An Fv against an antibiotic biosynthesis monooxygenase

The surface this antibody covers spans a helix, the neighbouring strands and nearby loops of an antibiotic biosynthesis monooxygenase from Alphaproteobacteria. It mixes charged and polar side chains with hydrophobic ones.

Target sequence: MTVARVILINVPEENAIEAERVWKAQCAPLMARQQGCRSEKLMKSLDRPGLYISYAEWDSLEDIDRYRESTDHESIQSETRALQGARAVVWCYQIID

Starting Fv: VH: QVQLQESGGGLVQPRGSLKLSCAASGFTFPFFIFNWVRQAPGKGLEWVARIRSSSNNYATYYADSVRDRFTISRDDSQSMLYLQMNNLKTEDTGIYYCVRDGLEEYDVYWGQGTTLTVSS VL: DIQLTQSPSSLAVSAGEKVTMNCKSSQNLLENNLGLYALAWYRQKPGQSPKLLIYWGFILHSGVPDRFTGSGSGTDFTLTISSVQAEDLAVYYCKQDDFPWTFGGGTKLEIK

The two are predicted to dock like this:
Amino acid sequence: MTVARVILINVPEENAIEAERVWKAQCAPLMARQQGCRSEKLMKSLDRPGLYISYAEWDSLEDIDRYRESTDHESIQSETRALQGARAVVWCYQIID
Amino acid sequence: QVQLQESGGGLVQPRGSLKLSCAASGFTFPFFIFNWVRQAPGKGLEWVARIRSSSNNYATYYADSVRDRFTISRDDSQSMLYLQMNNLKTEDTGIYYCVRDGLEEYDVYWGQGTTLTVSS
Amino acid sequence: DIQLTQSPSSLAVSAGEKVTMNCKSSQNLLENNLGLYALAWYRQKPGQSPKLLIYWGFILHSGVPDRFTGSGSGTDFTLTISSVQAEDLAVYYCKQDDFPWTFGGGTKLEIK
């Protein structure tokens, strides 16, 4: 069952360019190497400055759970939290064809 | 598994000093933000102090009730969080919790607490 | 600082009964861009440290039984326990997640 993991990330506008750089350079490569991660994309809101979505497709919830317990996940959280005022919420979806 | 263990509590006279420690294991300590939260007898929970990671130059923040008397610090190489408490008052009496703070709101872990009693 | 007022301060119920407790904030807790309320609920059992139950106003923390429900909006929030169990004996705290953190005074739940 293919699962979409969606992270809504709000970053203060003054930190938005740095957030994009950190995600591209450090977070995306770590996520892309995880077992079961098929793809990852960072999307920037055209309507709300500072709002982003990280959209990732995974093979299973079990693969996501393994990733969430990993030091790679800790590193991604740390890089994002270093951006003062950053807040996030995570949703998982089943992809319906 | 995440573990946070506070120590150094005890009985102290007013205007005295005490240093609390929090030993951490089971996670990459330098990556996280830490807080101290206290709970007075018969009262609720009160945030006391925060220290951010090296990515924010270890910035520190304090509740008004403890500013200029308490100092939060950390030693990333030993995975230790500290709270130096000076000029203690009876209203500082309570259980002190070490709290790890992450990015997502559900990623908050609490230690077991250590008891400070400030009494003549 | 944002003040949180909890009510009632205590209550006692029989196992299986529904319990409702309230938390009122001095300021609206909406995080505009996320569309969620920065309010959490904690349970503190006797002799234990606080444990997260609900975050972002209504999201159930992993491992928490589904008899717990968070609701409300703006400044008024509610924790509901649909069928109280004996292990629910505790004090319940609301916490707002804006910085600096502030907590409500707690609601003590006793099981008859």

Every structure and outcome here comes from comparing computer predictions, and none is measured. Numbering runs sequentially along each chain. Binder residues are marked VH or VL, and all others belong to the target. Each step modifies the incumbent, the best design so far, and is judged against it.

1. What does VH D101E do in CDR-H3? It is predicted to improve binding. Both VH Asp101 and its replacement form a salt bridge with Arg81 on the target helix. The contact is the same in kind, but the extra methylene may let the carboxylate reach it more comfortably. This design becomes the incumbent.

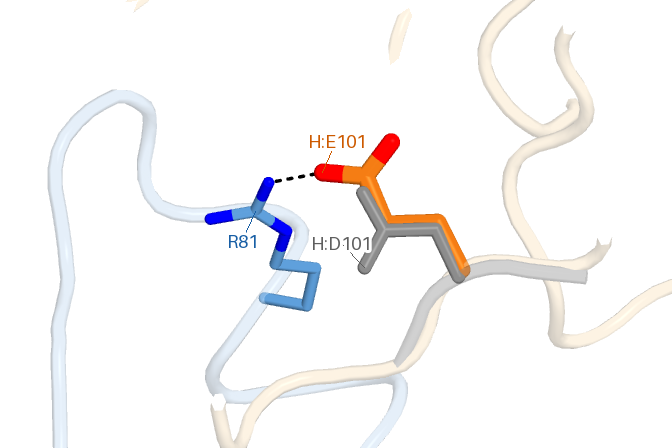
VH D101E beside target Arg81, with the old side chain gray, the new one orange and target residues blue. Here and below, any dashes link polar atoms that lie close in one sampled model; the text counts only contacts that most of the models share.

2. How do VH E101Q and VH E105W fare together? The calculation strongly disfavors them. The old glutamates pair with Arg81 and Arg87, respectively, and the variant has no reliable predicted pose. Two negative charges disappear and a bulky ring arrives, so this step cannot assign the loss to either substitution.

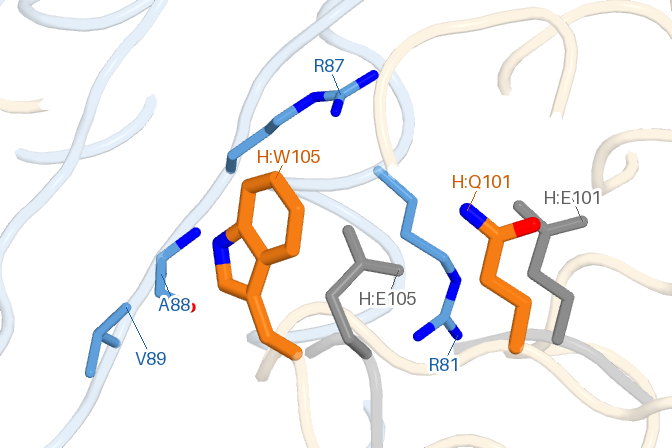
VH E101Q and E105W with target Arg81, Arg87, Ala88 and Val89.

3. What about VH E105P alone? Binding is predicted to be greatly impaired. VH Glu105 forms a salt bridge with Arg87, whereas the proline variant cannot be placed with confidence. Besides removing a charge, proline restricts the backbone, which may distort CDR-H3.

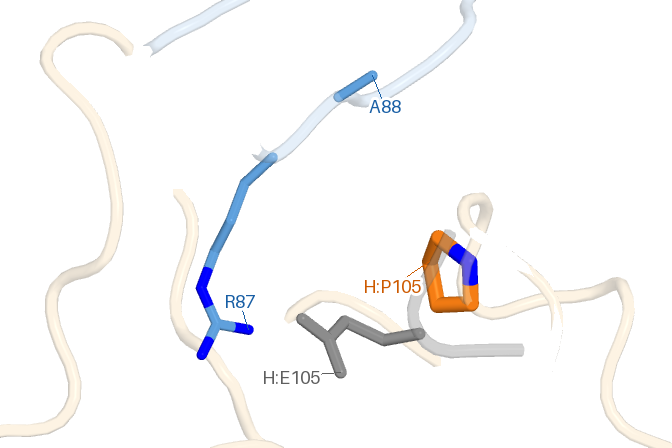
VH E105P with target Arg87 and Ala88.

4. What follows from VH F31S in CDR-H1? The variant is far less likely to bind, by the model. VH Phe31 lies against Glu74, Ser75 and Ser78, while serine keeps only the packing and backbone hydrogen bond at Ser78. CDR-H3 also loses contacts with Gln77 and Arg87. A broad ring probably covers this stretch of helix as a small polar group cannot.

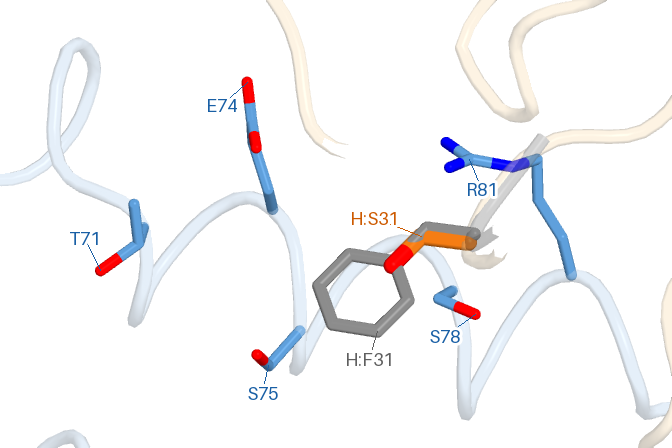
VH F31S with target Thr71, Glu74, Ser75, Ser78 and Arg81.

5. How does VH F27L, in the same loop, compare? It is heavily disfavored by the calculation. VH Phe27 only grazes Glu74, yet with leucine no dependable pose emerges. So little direct contact does not explain the result, though the ring may support the shape of CDR-H1.

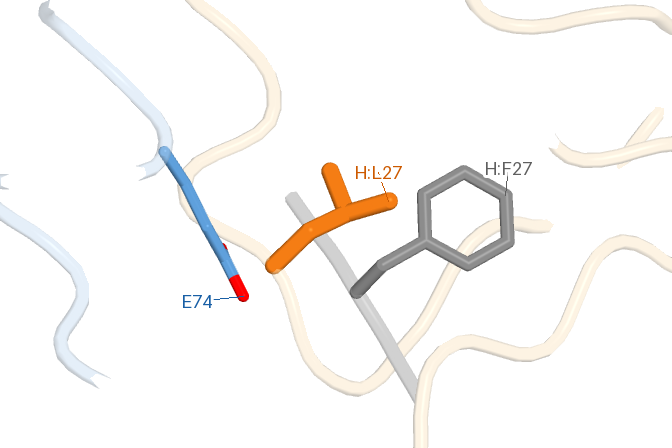
VH F27L near target Glu74.

6. What is the effect of VL N33T in CDR-L1? The model predicts much weaker binding. VL Asn33 hydrogen-bonds to Asn10 and the Pro49 backbone, uses its own backbone to bond with Arg48, and nestles against Asn10, Arg48 and Leu51. The threonine variant's position is uncertain. A branched side chain without an amide probably cannot reproduce this network.

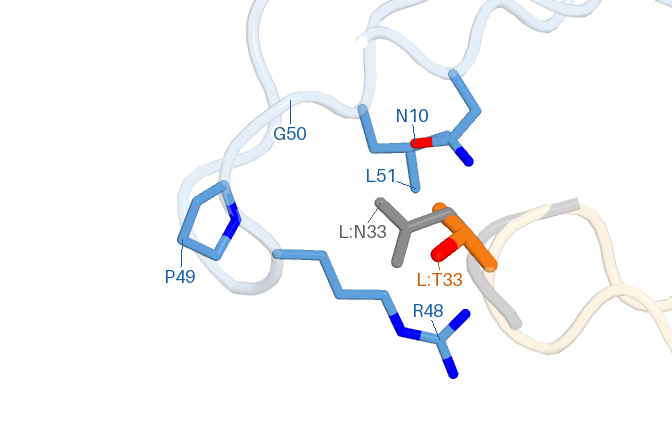
VL N33T with target Asn10, Arg48, Pro49, Gly50 and Leu51.

7. What happens with VL E31D, also in CDR-L1? The calculation strongly favors it. Aspartate keeps the hydrogen bond to Asn10 and the salt bridge with Arg87. Elsewhere, VH Glu101 and VH Gly102 gain contact with Arg81 and VH Leu103 with Arg87, while VH Glu105 and VL Leu34 let go of Arg87. The shorter acid may allow the whole Fv to settle more snugly. It joins VH D101E in the incumbent.

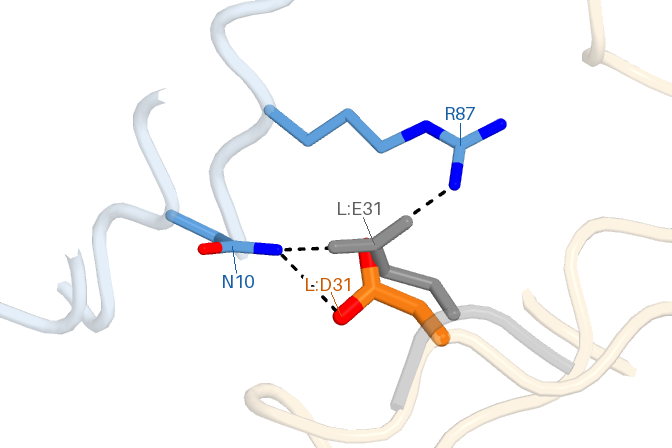
VL E31D with target Asn10 and Arg87.

8. What does the adjacent VL N32G do? Predicted binding is essentially unchanged. The backbone hydrogen bond from VL Asn32 to Arg48 gives way to a marginal touch, suggesting that this bond contributes little. The incumbent stays.

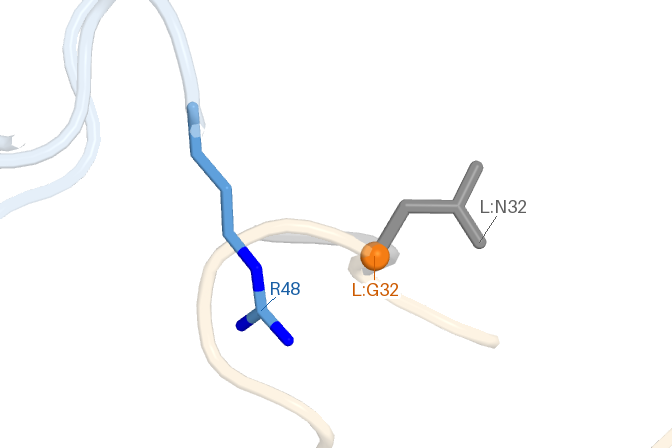
VL N32G near target Arg48.

9. How does VL W56M in CDR-L2 turn out? It is predicted to impair binding severely. VL Trp56 rests on Arg87 and Val89, but methionine reaches only Arg87, and CDR-H3 loses contacts with His73, Gln77 and Arg81. The flat indole probably spans this strand and steadies the pose better than a flexible chain.

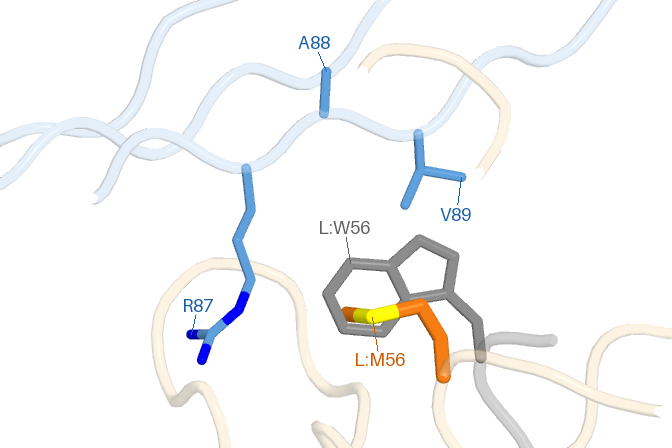
VL W56M with target Arg87, Ala88 and Val89.

10. What comes of VH R52L in CDR-H2? The model makes this variant less likely to bind. VH Arg52 hydrogen-bonds to the Arg81 backbone and lies along Gln84, whereas leucine holds no lasting contact. VH Glu104 also loses Arg5 and His73, although new hydrogen bonds form at Gln77 and Ala88. The end of the helix seems to suit a long hydrogen-bond donor.

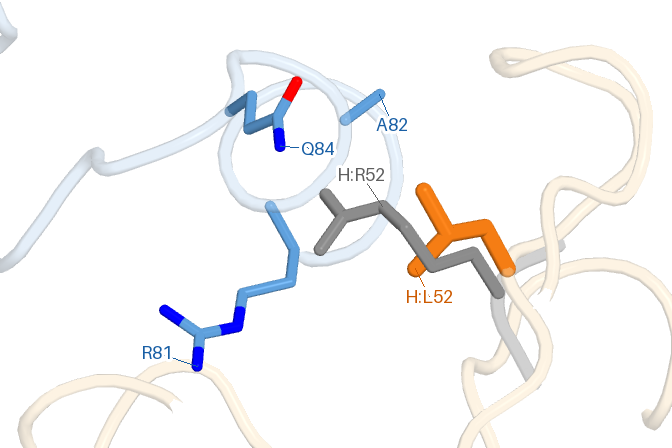
VH R52L with target Arg81, Ala82 and Gln84.

11. What if VH F27R and VH I33T are combined? The pair is sharply disfavored by the calculation. Neither new residue stays in touch with the target, so the packing of VH Ile33 on Arg81 is gone. VH Thr28 trades its hydrogen bonds to Glu74 for simple packing, and VH Phe31 leaves Ser75. A disturbed CDR-H1 would fit step 5, but the two effects cannot be separated.

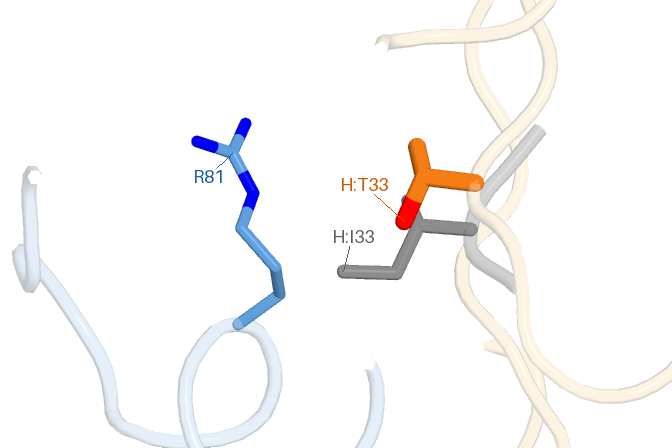
VH I33T near target Arg81.

12. What does VH E101Q do by itself? Binding is predicted to suffer greatly. VH Glu101 both packs against Arg81 and forms a salt bridge with it, while glutamine hardly reaches it. CDR-H3 contacts also shift at Arg87 and are lost at His73. Since the two side chains are similar in size, charge is the likely difference, and it may account for part of step 2.

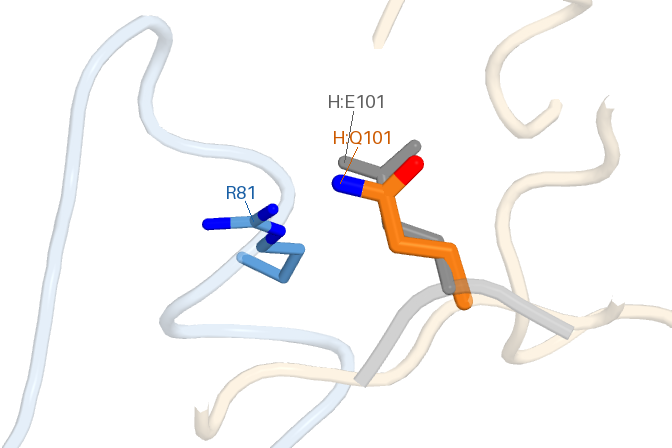
VH E101Q beside target Arg81.

13. Where does VH F27N lead? It leaves the design much less likely to bind, by the model. Asparagine brushes Thr71 instead of Glu74, VH Thr28 loses its backbone bond to Glu74, and VH Phe31 comes off Glu74 and Ser75. Gains elsewhere do not compensate. Together with the leucine and arginine variants, this suggests that VH Phe27 positions the neighbours that grip the helix.

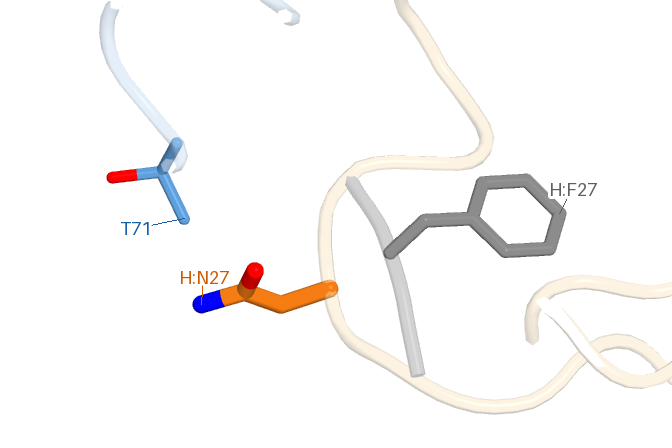
VH F27N near target Thr71, with the old binder laid onto the new pose.

14. How does VH S55G in CDR-H2 compare? The calculation is about indifferent to it. Serine and glycine both merely skim Ala82, so the hydroxyl appears to add little at this edge. The substitution is not kept.

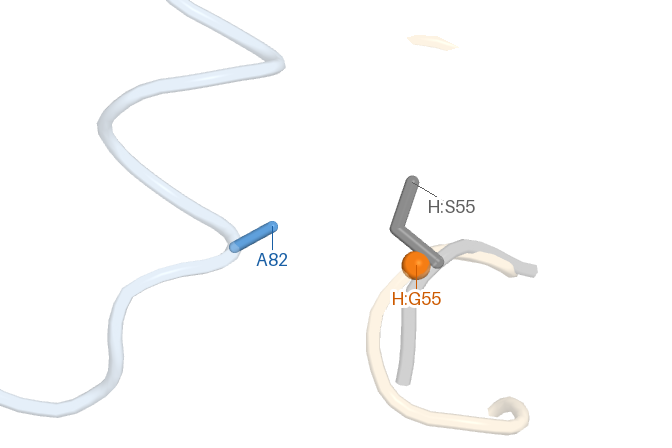
VH S55G near target Ala82.

15. What results from VH F32Y with VH L103F? The pair is predicted to improve binding. VH Tyr32 keeps the old packing on Glu74, adds a hydrogen bond to it and reaches Arg81. VH Phe103 retains leucine's contacts with Gln77, Thr80, Arg81, Arg87 and Ala88, and extends to Ala86. Nearby, VH Glu105 engages Arg5 and Arg68, the backbone bond of VH Phe31 moves from Ser78 to Arg81, and VH Glu101 stops packing on Arg81. A new hydroxyl and fuller packing between helix and strand could both help, but neither is tested alone. Both enter the incumbent.

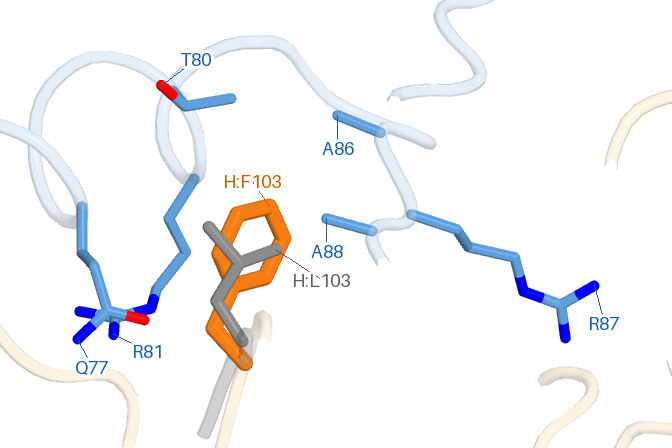
VH L103F with target Gln77, Thr80, Arg81, Ala86, Arg87 and Ala88.

16. What is the outcome of VH E105D? The model sees little difference. Glutamate forms salt bridges with Arg5 and Arg68 and packs on Arg68 and Val90, while aspartate keeps only the Arg68 bridge. An acid of either length seems adequate here, and the incumbent keeps glutamate.

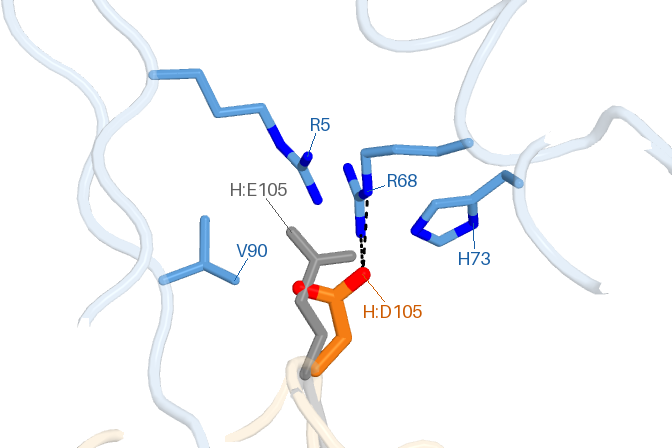
VH E105D with target Arg5, Arg68, His73 and Val90.

17. What does VL F58S do in CDR-L2? Binding is predicted to stay about level. Serine gives up the ring's packing on Trp91, while VL Asn32 picks up a backbone bond to Arg48. The aromatic contact may be dispensable, or its loss may be offset. The incumbent is unchanged.

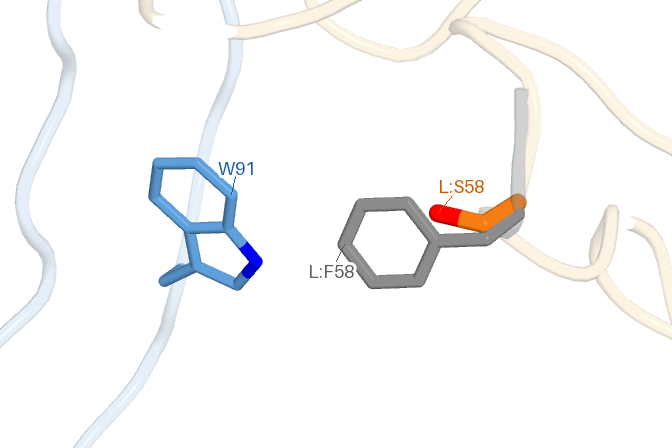
VL F58S near target Trp91.

18. How do VH R52I and VH E105L fare together? They are disfavored by the calculation. Neither hydrophobic replacement keeps a steady contact, so the old links to Arg81, Gln84, Arg5, Arg68 and Val90 lapse. VH Glu101 regains a salt bridge with Arg81, but VH Asn56 loses Ala82 and VH Glu104 loses Arg5. Removing polar partners plausibly explains the decline, as in step 10, though each substitution's share is unknown.

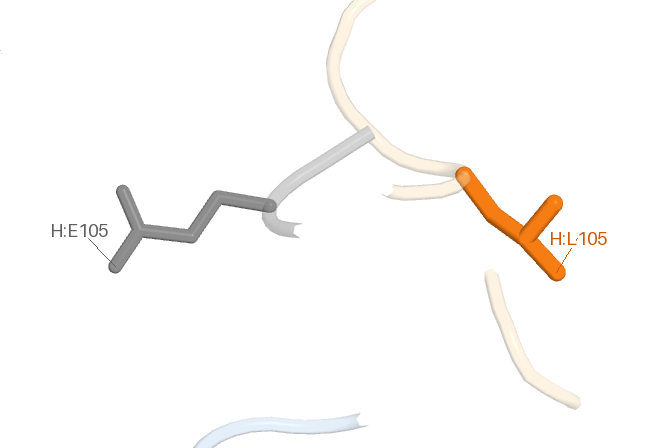
VH E105L, with the old binder laid onto the new pose and no target residue close enough to draw.

The best design overall comes from step 15 and carries VH F32Y, VH D101E, VH L103F and VL E31D. The calculation strongly favors it over the start, and its interface is modelled with confidence.

Final Fv: VH: QVQLQESGGGLVQPRGSLKLSCAASGFTFPFYIFNWVRQAPGKGLEWVARIRSSSNNYATYYADSVRDRFTISRDDSQSMLYLQMNNLKTEDTGIYYCVREGFEEYDVYWGQGTTLTVSS VL: DIQLTQSPSSLAVSAGEKVTMNCKSSQNLLDNNLGLYALAWYRQKPGQSPKLLIYWGFILHSGVPDRFTGSGSGTDFTLTISSVQAEDLAVYYCKQDDFPWTFGGGTKLEIK

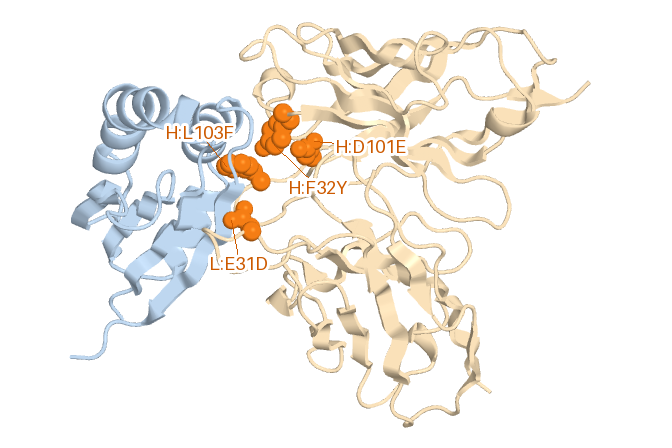
The final complex, with the target pale blue, the binder pale orange and side chains that differ from the start as orange spheres.

Along the target helix, the predictions favor aromatic coverage: VH Phe31 over Glu74 to Ser78, with VH Phe27 apparently supporting the loop. They also favor, as a pair, VH Tyr32 at Glu74 and VH Phe103 between helix and strand. VH Arg52 supplies a long donor to the Arg81 backbone. On the strands and adjoining loop, they favor the amide of VL Asn33 at Asn10 and the broad ring of VL Trp56 over Arg87 and Val89.

The target's arginines call for acids in these models. A short one suits VL 31 beside Arg87, and either length serves at VH 105 near Arg68. Glutamate is preferred at VH 101, although its bridge to Arg81 is not a steady feature of the final model. VH 55, VL 32 and VL 58 tolerate the smaller residues tried, without predicted gain. The predictions argue against replacing the rings at VH 27, VH 31 or VL 56 with non-aromatic residues, neutralizing VH 101, placing proline at VH 105 or threonine at VL 33, and exchanging VH Arg52 for an aliphatic side chain.